# Mutating an antibody Fv against a HicA family toxin

The starting design is an antibody Fv whose heavy and light chain loops sit across a HicA family addiction module toxin from the Parcubacteria group.

Target: MKPAEMLRVLLKAGFVIIRTRGSHILLRHPVTKRATTVLMHSGDLYRRTIANTLKQAGLPVKEFLRLLKH

Starting design: VH: EVQLLESGGGLVQPGGSLRLSCAASGFTLSEVNMAWVRQAPGKGLEWVSLLLQAGGSRYYADSVKGRFTISRDNSKNTLFLQMNRLRVEDTAVYFCVRLNMDRGGSFDLWGRGTLVTVSS VL: DIQMTQSPSTLSASVGDRVTMTCRASQTIYIALAWYQQKPGKAPKLLIYQASKLQSGIPSRFSGSGSGTEFTLTISSLQPDDVATYYCQQGFDKFTFGLGTKVEIK

Modelled complex:
């Protein structure tokens, strides 16, 4: 999956962009207060990077897959 | 044409209940994050509740937590706010709003509002 | 809770003037700030998101700047259609609005 798709999922999950610095986008959820970062690059995200982003965001894999498809 | 239209406002006594509706047209409610924001007469704006898309989490301002419930009916493309144990301080125009789909954190589409008056 | 303080409460200016109003957050909100315009009897309209980005369909005479705790909305040349109340809103910790700046033409 591409970084832009991960960003879209996080925005759908209610995260808010609070800082952009170069290709780094910092997101924070205004209610759960969890934060995570997306690095915007042209290649696909590694599976480990996807897992780490979801863990930091507190986003269950089932919810992630549902948001990705819809 | 993209629109939000609230209904169900009116006069109610303290301790009463009221259900607000918000009909969406031009987009699918289950694909976006929705909220309620209120404005007391002559006052500023106060966020009330948030519903995340696709049956997602529901959040409330402390002032309404336990009394108000946000929900939606996808078959009618309609958002609801159930308001119980109403107080005089809940008197306001209630706006149905959409979170900014591209960036989050802001409200890019507003309904015209519906007035709720809580008075004995 | 994060408090949002707007100043001035009321601002009077002439058509064509550069108008500046400020919004201060009680703690850092980074760039999680939006500006709205509201006319009497109408819903608010989004002007600026992410502190400085112009919403689609908003005239380019509106601009936003700032980050952290201090933010500014500027109207480069005030028009009669800009008579309204302007609200800032943080989206960093829940959502909190300022009390507004009312802009009038003198």
């Amino acid at each position: 999956m591409k970084p832009a798709e991960m960003l879209r999922v996080l925005l759908k999950a209610g995260f808010v962009i609070i800082r952009t610095r170069g290709s780094h986008i910092l997101l924070r959820h205004p209610v759960t207060k969890r934060a995570t970062t997306v690095l915007m690059h042209s290649g696909d995200l590694y599976r480990r990077t996807i897992a780490n982003t979801l863990k930091q965001a507190g986003l269950p894999v089932k919810e992630f897959l549902r948001l990705l498809k819809h | 044409e993209v629109q939000l239209l609230e209904s169900g406002g009116g006069l109610v006594q303290p301790g009463g209940s009221l259900r607000l509706s918000c009909a969406a047209s031009g987009f699918t409610l289950s694909e976006v994050n929705m909220a309620w924001v209120r404005q007391a007469p002559g006052k500023g704006l106060e966020w009330v509740s948030l519903l995340l898309q696709a049956g997602g989490s529901r959040y409330y301002a402390d002032s309404v937590k336990g009394r108000f419930t946000i929900s939606r009916d996808n078959s009618k493309n309609t958002l609801f706010l159930q308001m119980n144990r109403l107080r005089v301080e809940d008197t306001a125009v209630y706006f149905c709003v959409r979170l900014n789909m591209d960036r989050g954190g802001s409200f890019d589409l507003w309904g015209r509002g519906t007035l709720v008056t809580v008075s004995s | 809770d994060i408090q949002m303080t707007q100043s001035p409460s009321t601002l009077s200016a002439s058509v064509g003037d550069r108008v500046t109003m400020t919004c201060r957050a009680s703690q850092t909100i980074y760039i999680a700030l939006a500006w709205y315009q509201q006319k009497p009897g109408k819903a608010p309209k989004l002007l600026i998101y992410q502190a400085s980005k112009l919403q689609s369909g908003i005239p380019s005479r509106f601009s936003g700047s700032g980050s952290g705790t201090e933010f500014t909305l500027t109207i480069s040349s005030l028009q009669p259609d800009d008579v309204a109340t302007y609200y800032c809103q943080q989206g960093f910790d829940k959502f909190t609005f300022g009390l507004g700046t009312k802009v009038e033409i003198k």

Binder residues carry the prefix H: or L: for the heavy or light chain, and target residues have none. Numbering runs sequentially along each chain. All structures and outcomes here are computed, and none has been checked by experiment.

The heavy chain meets the target's helices: H:Asn33 hydrogen bonds to the backbone of Lys12, H:Leu52 rests on Ala13, and H:Gln53 lies against Lys12 and Leu67. H:Tyr59 covers His29 and Val31.

The light chain meets strands and a loop. L:Tyr30 packs against Ile18 and Arg19, while L:Ile31 and L:Phe92 each touch Ile18 and form backbone hydrogen bonds, to Ile18 and Arg28 respectively. L:Phe92 also packs on Arg28. L:Lys94 pairs its backbone with that of Pro30, on which L:Phe95 rests.

Each variant is built from and compared with the parent, the best design so far.

## 1. H:glutamine 53 to arginine and H:asparagine 100 to serine

H:Gln53, in CDR-H2, touches Lys12 and Leu67, whereas H:Asn100, in CDR-H3, has no consistent target contact. Predicted binding is improved, and this variant becomes the parent.

H:Arg53 keeps the Leu67 contact, H:Ser100 grazes Leu11, and H:Met101 gains a backbone hydrogen bond with Lys12. CDR-H3 may be settling closer to the helix, but neither mutation can be credited alone.

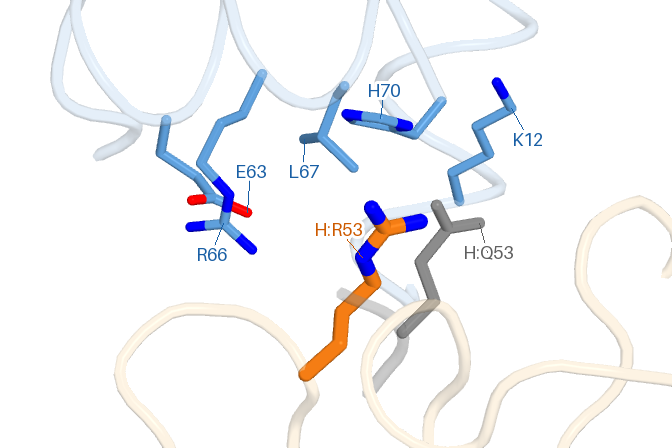
H:glutamine 53 to arginine, with the old side chain gray, the new one orange, and target residues Lys12, Glu63, Arg66, Leu67 and His70 blue. These views use one predicted model apiece and draw its polar contacts as dashes; the text goes by what most predictions agree on, which may be fewer bonds.

## 2. L:lysine 53 to asparagine

L:Lys53 lies in CDR-L2 and makes no lasting contact with the target. The mutation is predicted to weaken binding, so the parent stays.

Asparagine makes no lasting contact either, leaving the loss unexplained by the contacts.

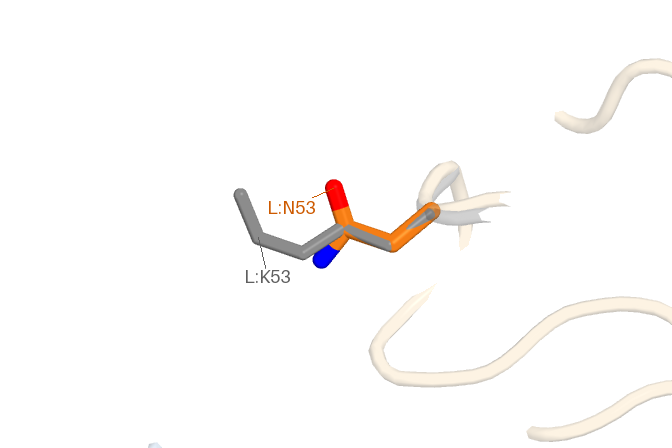
L:lysine 53 to asparagine, with no target residue near enough to draw.

## 3. H:glycine 55 to leucine

H:Gly55, in CDR-H2, has no regular partner on the target. With leucine, predicted binding is essentially unchanged, and the glycine is kept.

H:Leu55 reaches Pro60 and Glu63, but neighboring H:Ala54 loses its packing on Glu63. The gain and loss may cancel.

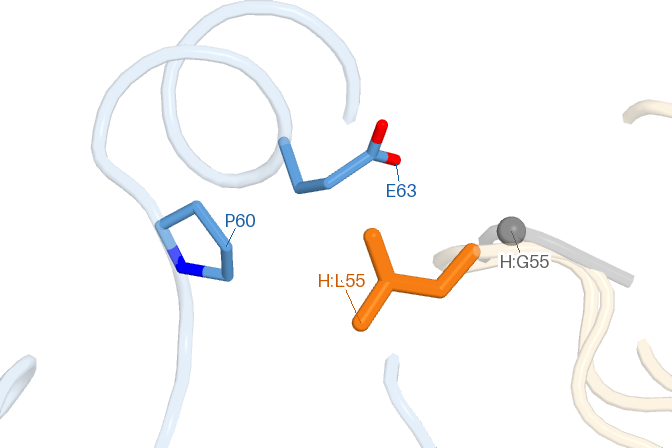
H:glycine 55 to leucine, beside Pro60 and Glu63.

## 4. H:leucine 52 to arginine and L:isoleucine 31 to tyrosine

In the parent, H:Leu52 packs on His29. L:Ile31, in CDR-L1, lies against Ile17 and Ile18 and shares a backbone hydrogen bond with Ile18. Predicted binding is greatly reduced, and both mutations are discarded.

The complex cannot be modelled reliably, so no new contacts can be assigned. Arginine brings charge to a packing site and tyrosine brings bulk to a strand contact; either or both could be responsible.

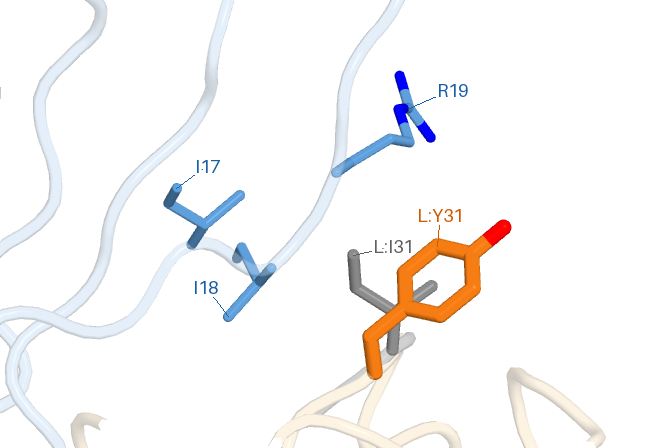
L:isoleucine 31 to tyrosine, near Ile17, Ile18 and Arg19.

## 5. H:glycine 104 to alanine

H:Gly104, in CDR-H3, brushes Leu11, Phe15 and Val16. Adding a methyl group is predicted to impair binding severely, and the parent is retained.

H:Ala104 packs on Val16, but H:Leu50 leaves Val31, H:Leu52 leaves His29, and the H:Met101 hydrogen bond to Lys12 disappears. The loop probably needs either the close approach or the backbone flexibility that glycine allows.

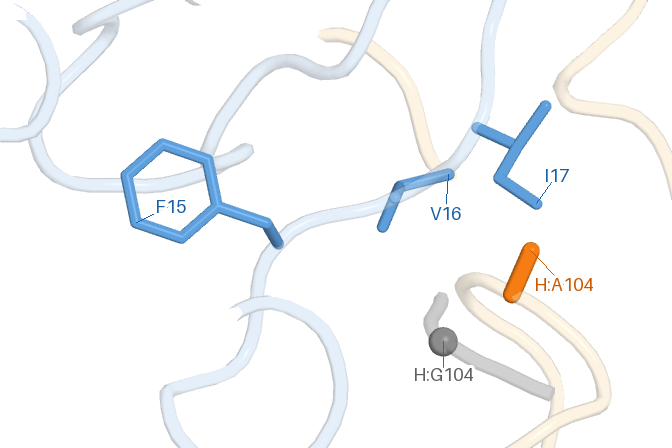
H:glycine 104 to alanine, beside Phe15, Val16 and Ile17.

## 6. H:tyrosine 59 to serine

H:Tyr59, in CDR-H2, rests on Val31. Removing its ring leaves predicted binding about the same, and the parent stands.

Serine still touches Val31, suggesting that this loop contact needs no large side chain. The H:Leu50 contact with Val31 and the H:Met101 bond to Lys12 are lost here too, so those losses alone are unlikely to explain variant 5.

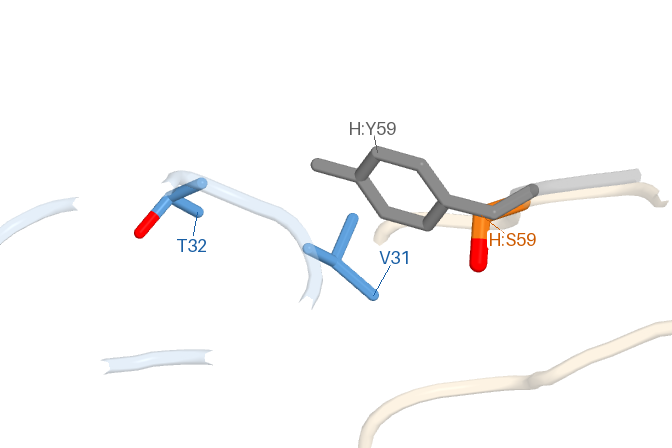
H:tyrosine 59 to serine, near Val31 and Thr32.

## 7. H:tyrosine 59 to phenylalanine

This mutation removes only the hydroxyl from the ring that lies on Val31. The predicted effect is neutral, so tyrosine remains.

Phenylalanine preserves the packing, and H:Arg53 gains a salt bridge with Glu63 without evident benefit. Taken with the serine result, this suggests that neither ring nor hydroxyl is essential.

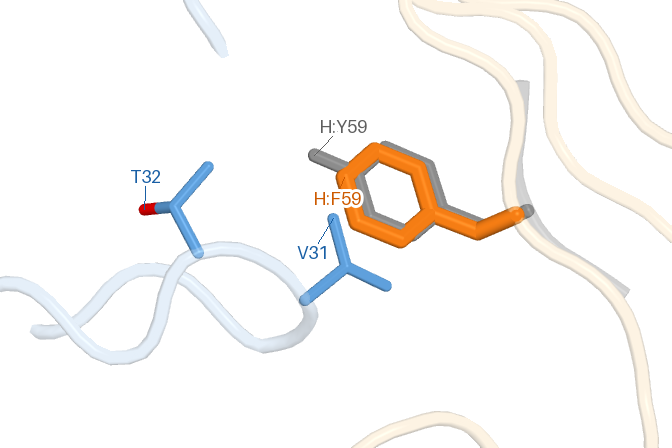
H:tyrosine 59 to phenylalanine, near Val31 and Thr32.

## 8. H:alanine 54 to histidine and L:alanine 32 to isoleucine

H:Ala54, in CDR-H2, packs on Glu63, and L:Ala32, in CDR-L1, lightly touches Val16 and Ile18. Together the mutations are predicted to impair binding, and neither is kept.

H:His54 forms a backbone hydrogen bond with Arg66 and packs on His70, while L:Ile32 presses against Val16 and Ile18. Elsewhere, H:Leu52 moves from His29 to Gly14, H:Tyr59 engages His29, and the H:Asn33 and H:Leu50 contacts are lost. The added bulk may shift the Fv, though the two mutations' effects cannot be separated.

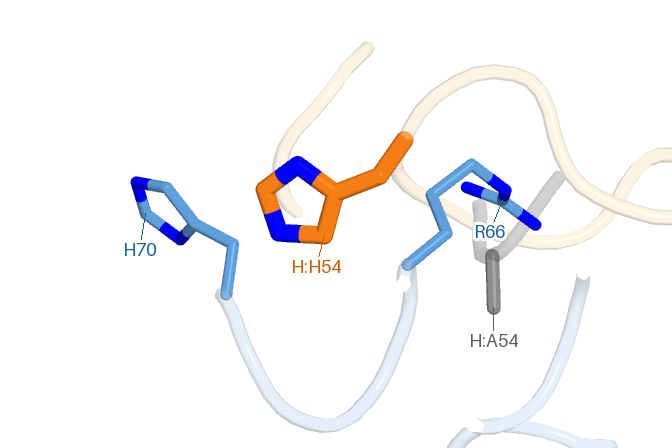
H:alanine 54 to histidine, near Arg66 and His70, with the old binder superimposed on the new pose.

## 9. L:phenylalanine 92 to leucine

L:Phe92, in CDR-L3, packs on Ile18 and Arg28 and makes a backbone hydrogen bond with Arg28. The predicted effect is strongly negative, and phenylalanine stays.

Leucine keeps these same contacts, so they do not explain the drop. Several heavy chain contacts rearrange, and H:Arg53 approaches the like-charged Lys12. Plausibly, a flat aromatic ring covers isoleucine and arginine side chains better than branched leucine can.

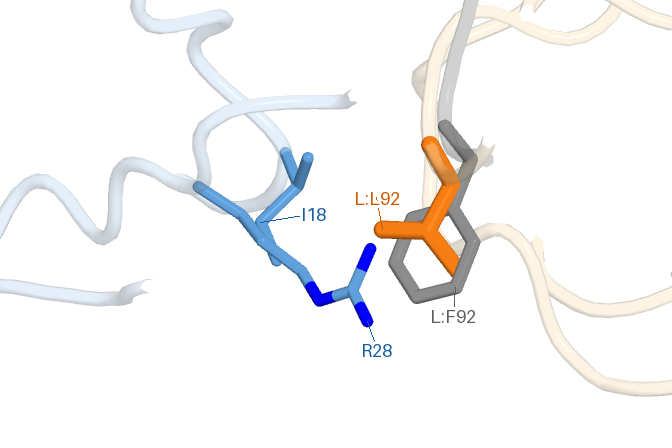
L:phenylalanine 92 to leucine, beside Ile18 and Arg28.

## 10. L:tyrosine 30 to glutamate

L:Tyr30, in CDR-L1, lies against Ile18 in the parent. Predicted binding is reduced, and the mutation is dropped.

Glutamate still touches Ile18 and adds a salt bridge to Arg19, while heavy chain contacts shift again. An exposed ion pair competes with water and may not repay the loss of a ring over hydrophobic Ile18.

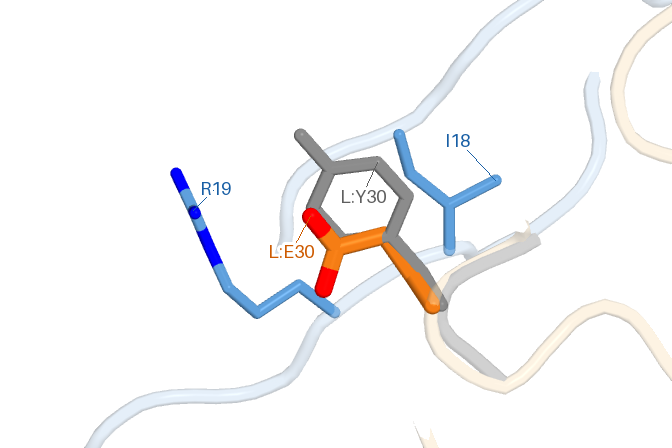
L:tyrosine 30 to glutamate, beside Ile18 and Arg19.

## 11. L:glycine 91 to serine

L:Gly91, in CDR-L3, just reaches Val16 and Pro30. Serine is predicted to strengthen binding, making this variant the new parent.

Its own contacts remain faint. However, H:Met101 gains packing on Leu11 and Gly14, and H:Arg53 on Lys12, while contacts from H:Asn33, H:Leu50 and H:Leu52 are lost. The benefit is probably indirect, with a small side chain steadying CDR-L3 or helping to seat CDR-H3.

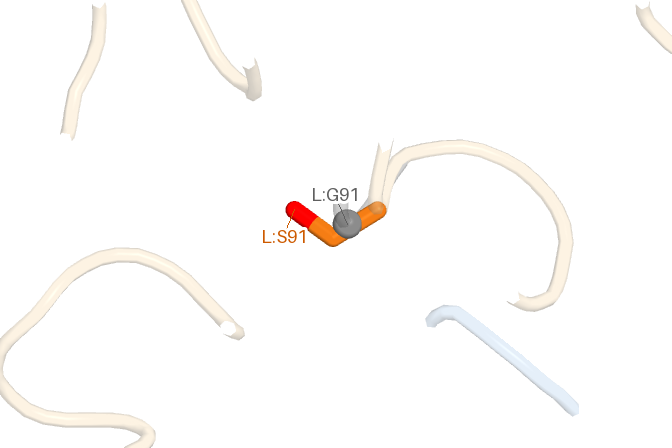
L:glycine 91 to serine, with no target residue close enough to show.

## 12. H:aspartate 102 to valine

H:Asp102, in CDR-H3, skims Leu11. Predicted binding is effectively unchanged, and aspartate is retained.

Valine makes the same marginal contact. The position seems too peripheral for a hydrophobic side chain to bury useful surface.

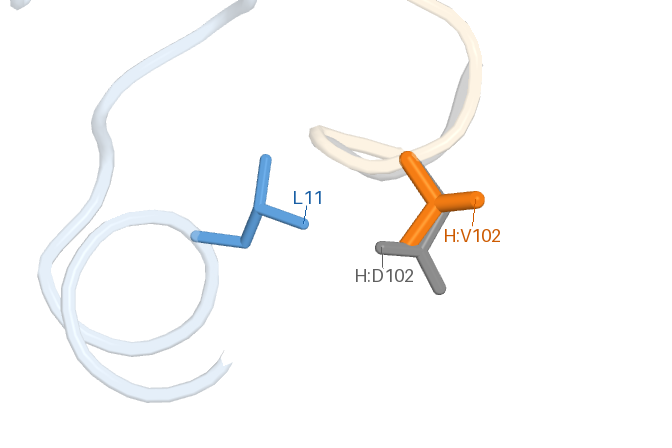
H:aspartate 102 to valine, near Leu11.

## 13. L:phenylalanine 92 to serine

In the current parent, L:Phe92 still covers Ile18 and Arg28 and keeps its backbone bond to Arg28. Serine is predicted to weaken binding sharply and is not carried forward.

The backbone bond survives, serine adds a hydrogen bond to Arg28, and L:Asp93 touches Lys33, but the packing at position 92 is gone. As with leucine, the likely cause is the missing aromatic face.

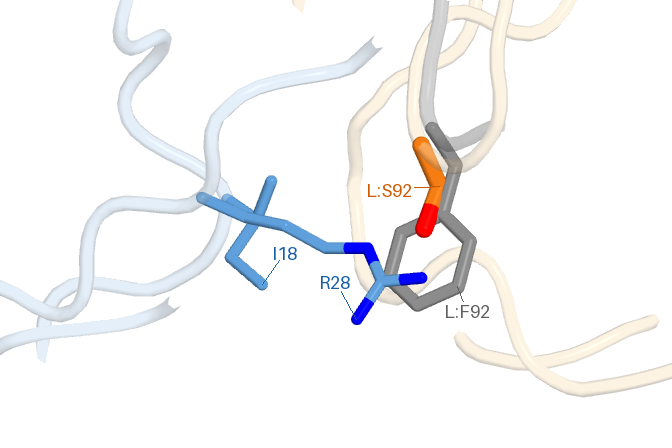
L:phenylalanine 92 to serine, beside Ile18 and Arg28.

## 14. L:serine 91 to asparagine

L:Ser91 makes glancing contact with Val16 and Pro30. The predicted effect is negative, so serine remains.

Asparagine touches the same residues just as lightly, but H:Met101 loses its packing on Val16. There may be room for serine here, while a larger amide disturbs the methionine.

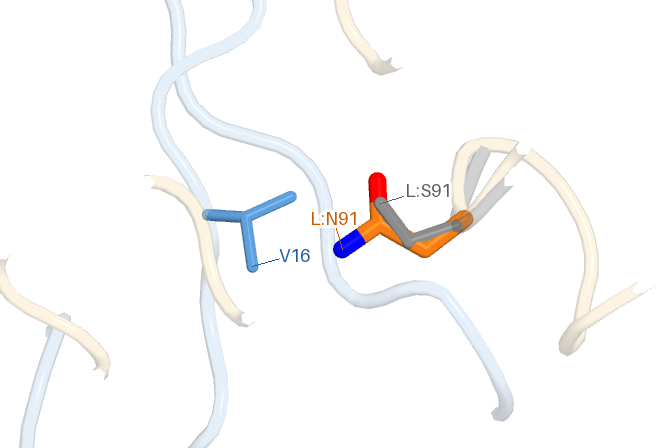
L:serine 91 to asparagine, near Val16.

## 15. H:glycine 55 to leucine

The mutation from variant 3 now enters a parent containing L:Ser91, in which H:Gly55 grazes Glu63 and Arg66. Predicted binding is improved, and the variant becomes the parent.

H:Leu55 packs on Glu63 and forms a backbone hydrogen bond with it, with no contacts lost elsewhere. The two parents differ only at L:91, so the serine may have shifted the pose enough for leucine to fit this helix.

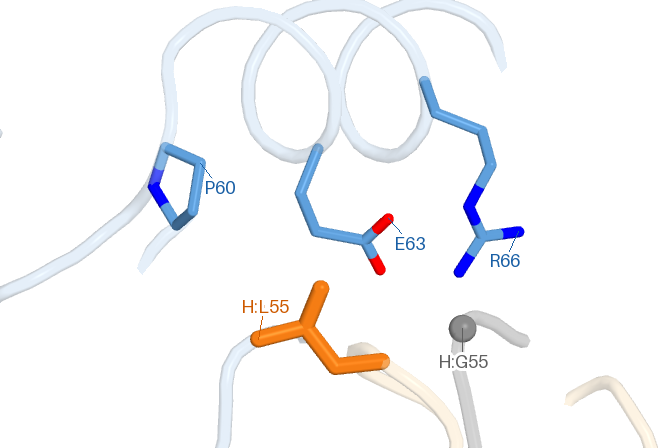
H:glycine 55 to leucine, near Pro60, Glu63 and Arg66.

## The resulting design

Variant 15 is the best overall, with a confidently modelled interface and predicted binding greatly improved over the start. It carries H:Arg53, H:Leu55, H:Ser100 and L:Ser91.

Final design: VH: EVQLLESGGGLVQPGGSLRLSCAASGFTLSEVNMAWVRQAPGKGLEWVSLLLRALGSRYYADSVKGRFTISRDNSKNTLFLQMNRLRVEDTAVYFCVRLSMDRGGSFDLWGRGTLVTVSS VL: DIQMTQSPSTLSASVGDRVTMTCRASQTIYIALAWYQQKPGKAPKLLIYQASKLQSGIPSRFSGSGSGTEFTLTISSLQPDDVATYYCQQSFDKFTFGLGTKVEIK

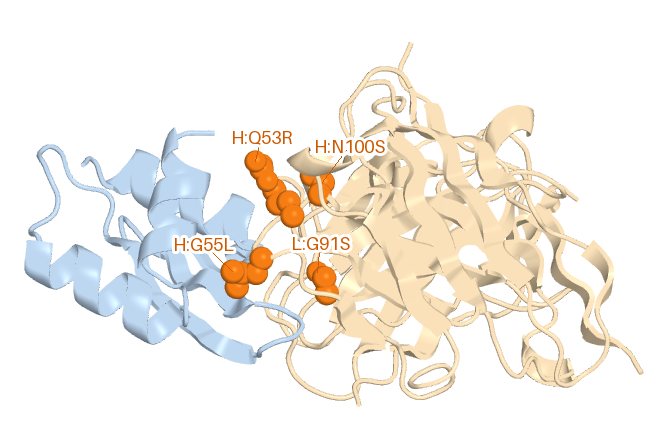
The final complex, with the target pale blue, the binder pale orange, and side chains that differ from the start as orange spheres.

## What this target asks of a binder

The predictions favor aromatic cover around Ile18, above all from L:Phe92 against Ile18 and Arg28, and also from L:Tyr30. Backbone hydrogen bonds from L:Ile31, L:Phe92 and L:Lys94 accompany this packing, with L:Phe95 on Pro30 and L:Asp93 paired with Lys33.

Around Val16, they favor small residues: glycine at H:104 and serine at L:91. H:Met101, though never itself mutated, supplies broad hydrophobic contact with Leu11, Gly14, Phe15, Val16 and Pro30. At the helix bearing Glu63 and Arg66, H:Arg53 makes a backbone hydrogen bond, and leucine at H:55 is favored once L:Ser91 is present. H:59 and H:102 tolerate the substitutions tried.

The predictions disfavor trading the light chain's aromatic rings for salt bridges, hydrogen bonds or smaller hydrophobic groups, enlarging H:Gly104 or L:Ser91, and replacing L:Lys53 with asparagine. They also disfavor the paired enlargements at H:52 with L:31 and at H:54 with L:32.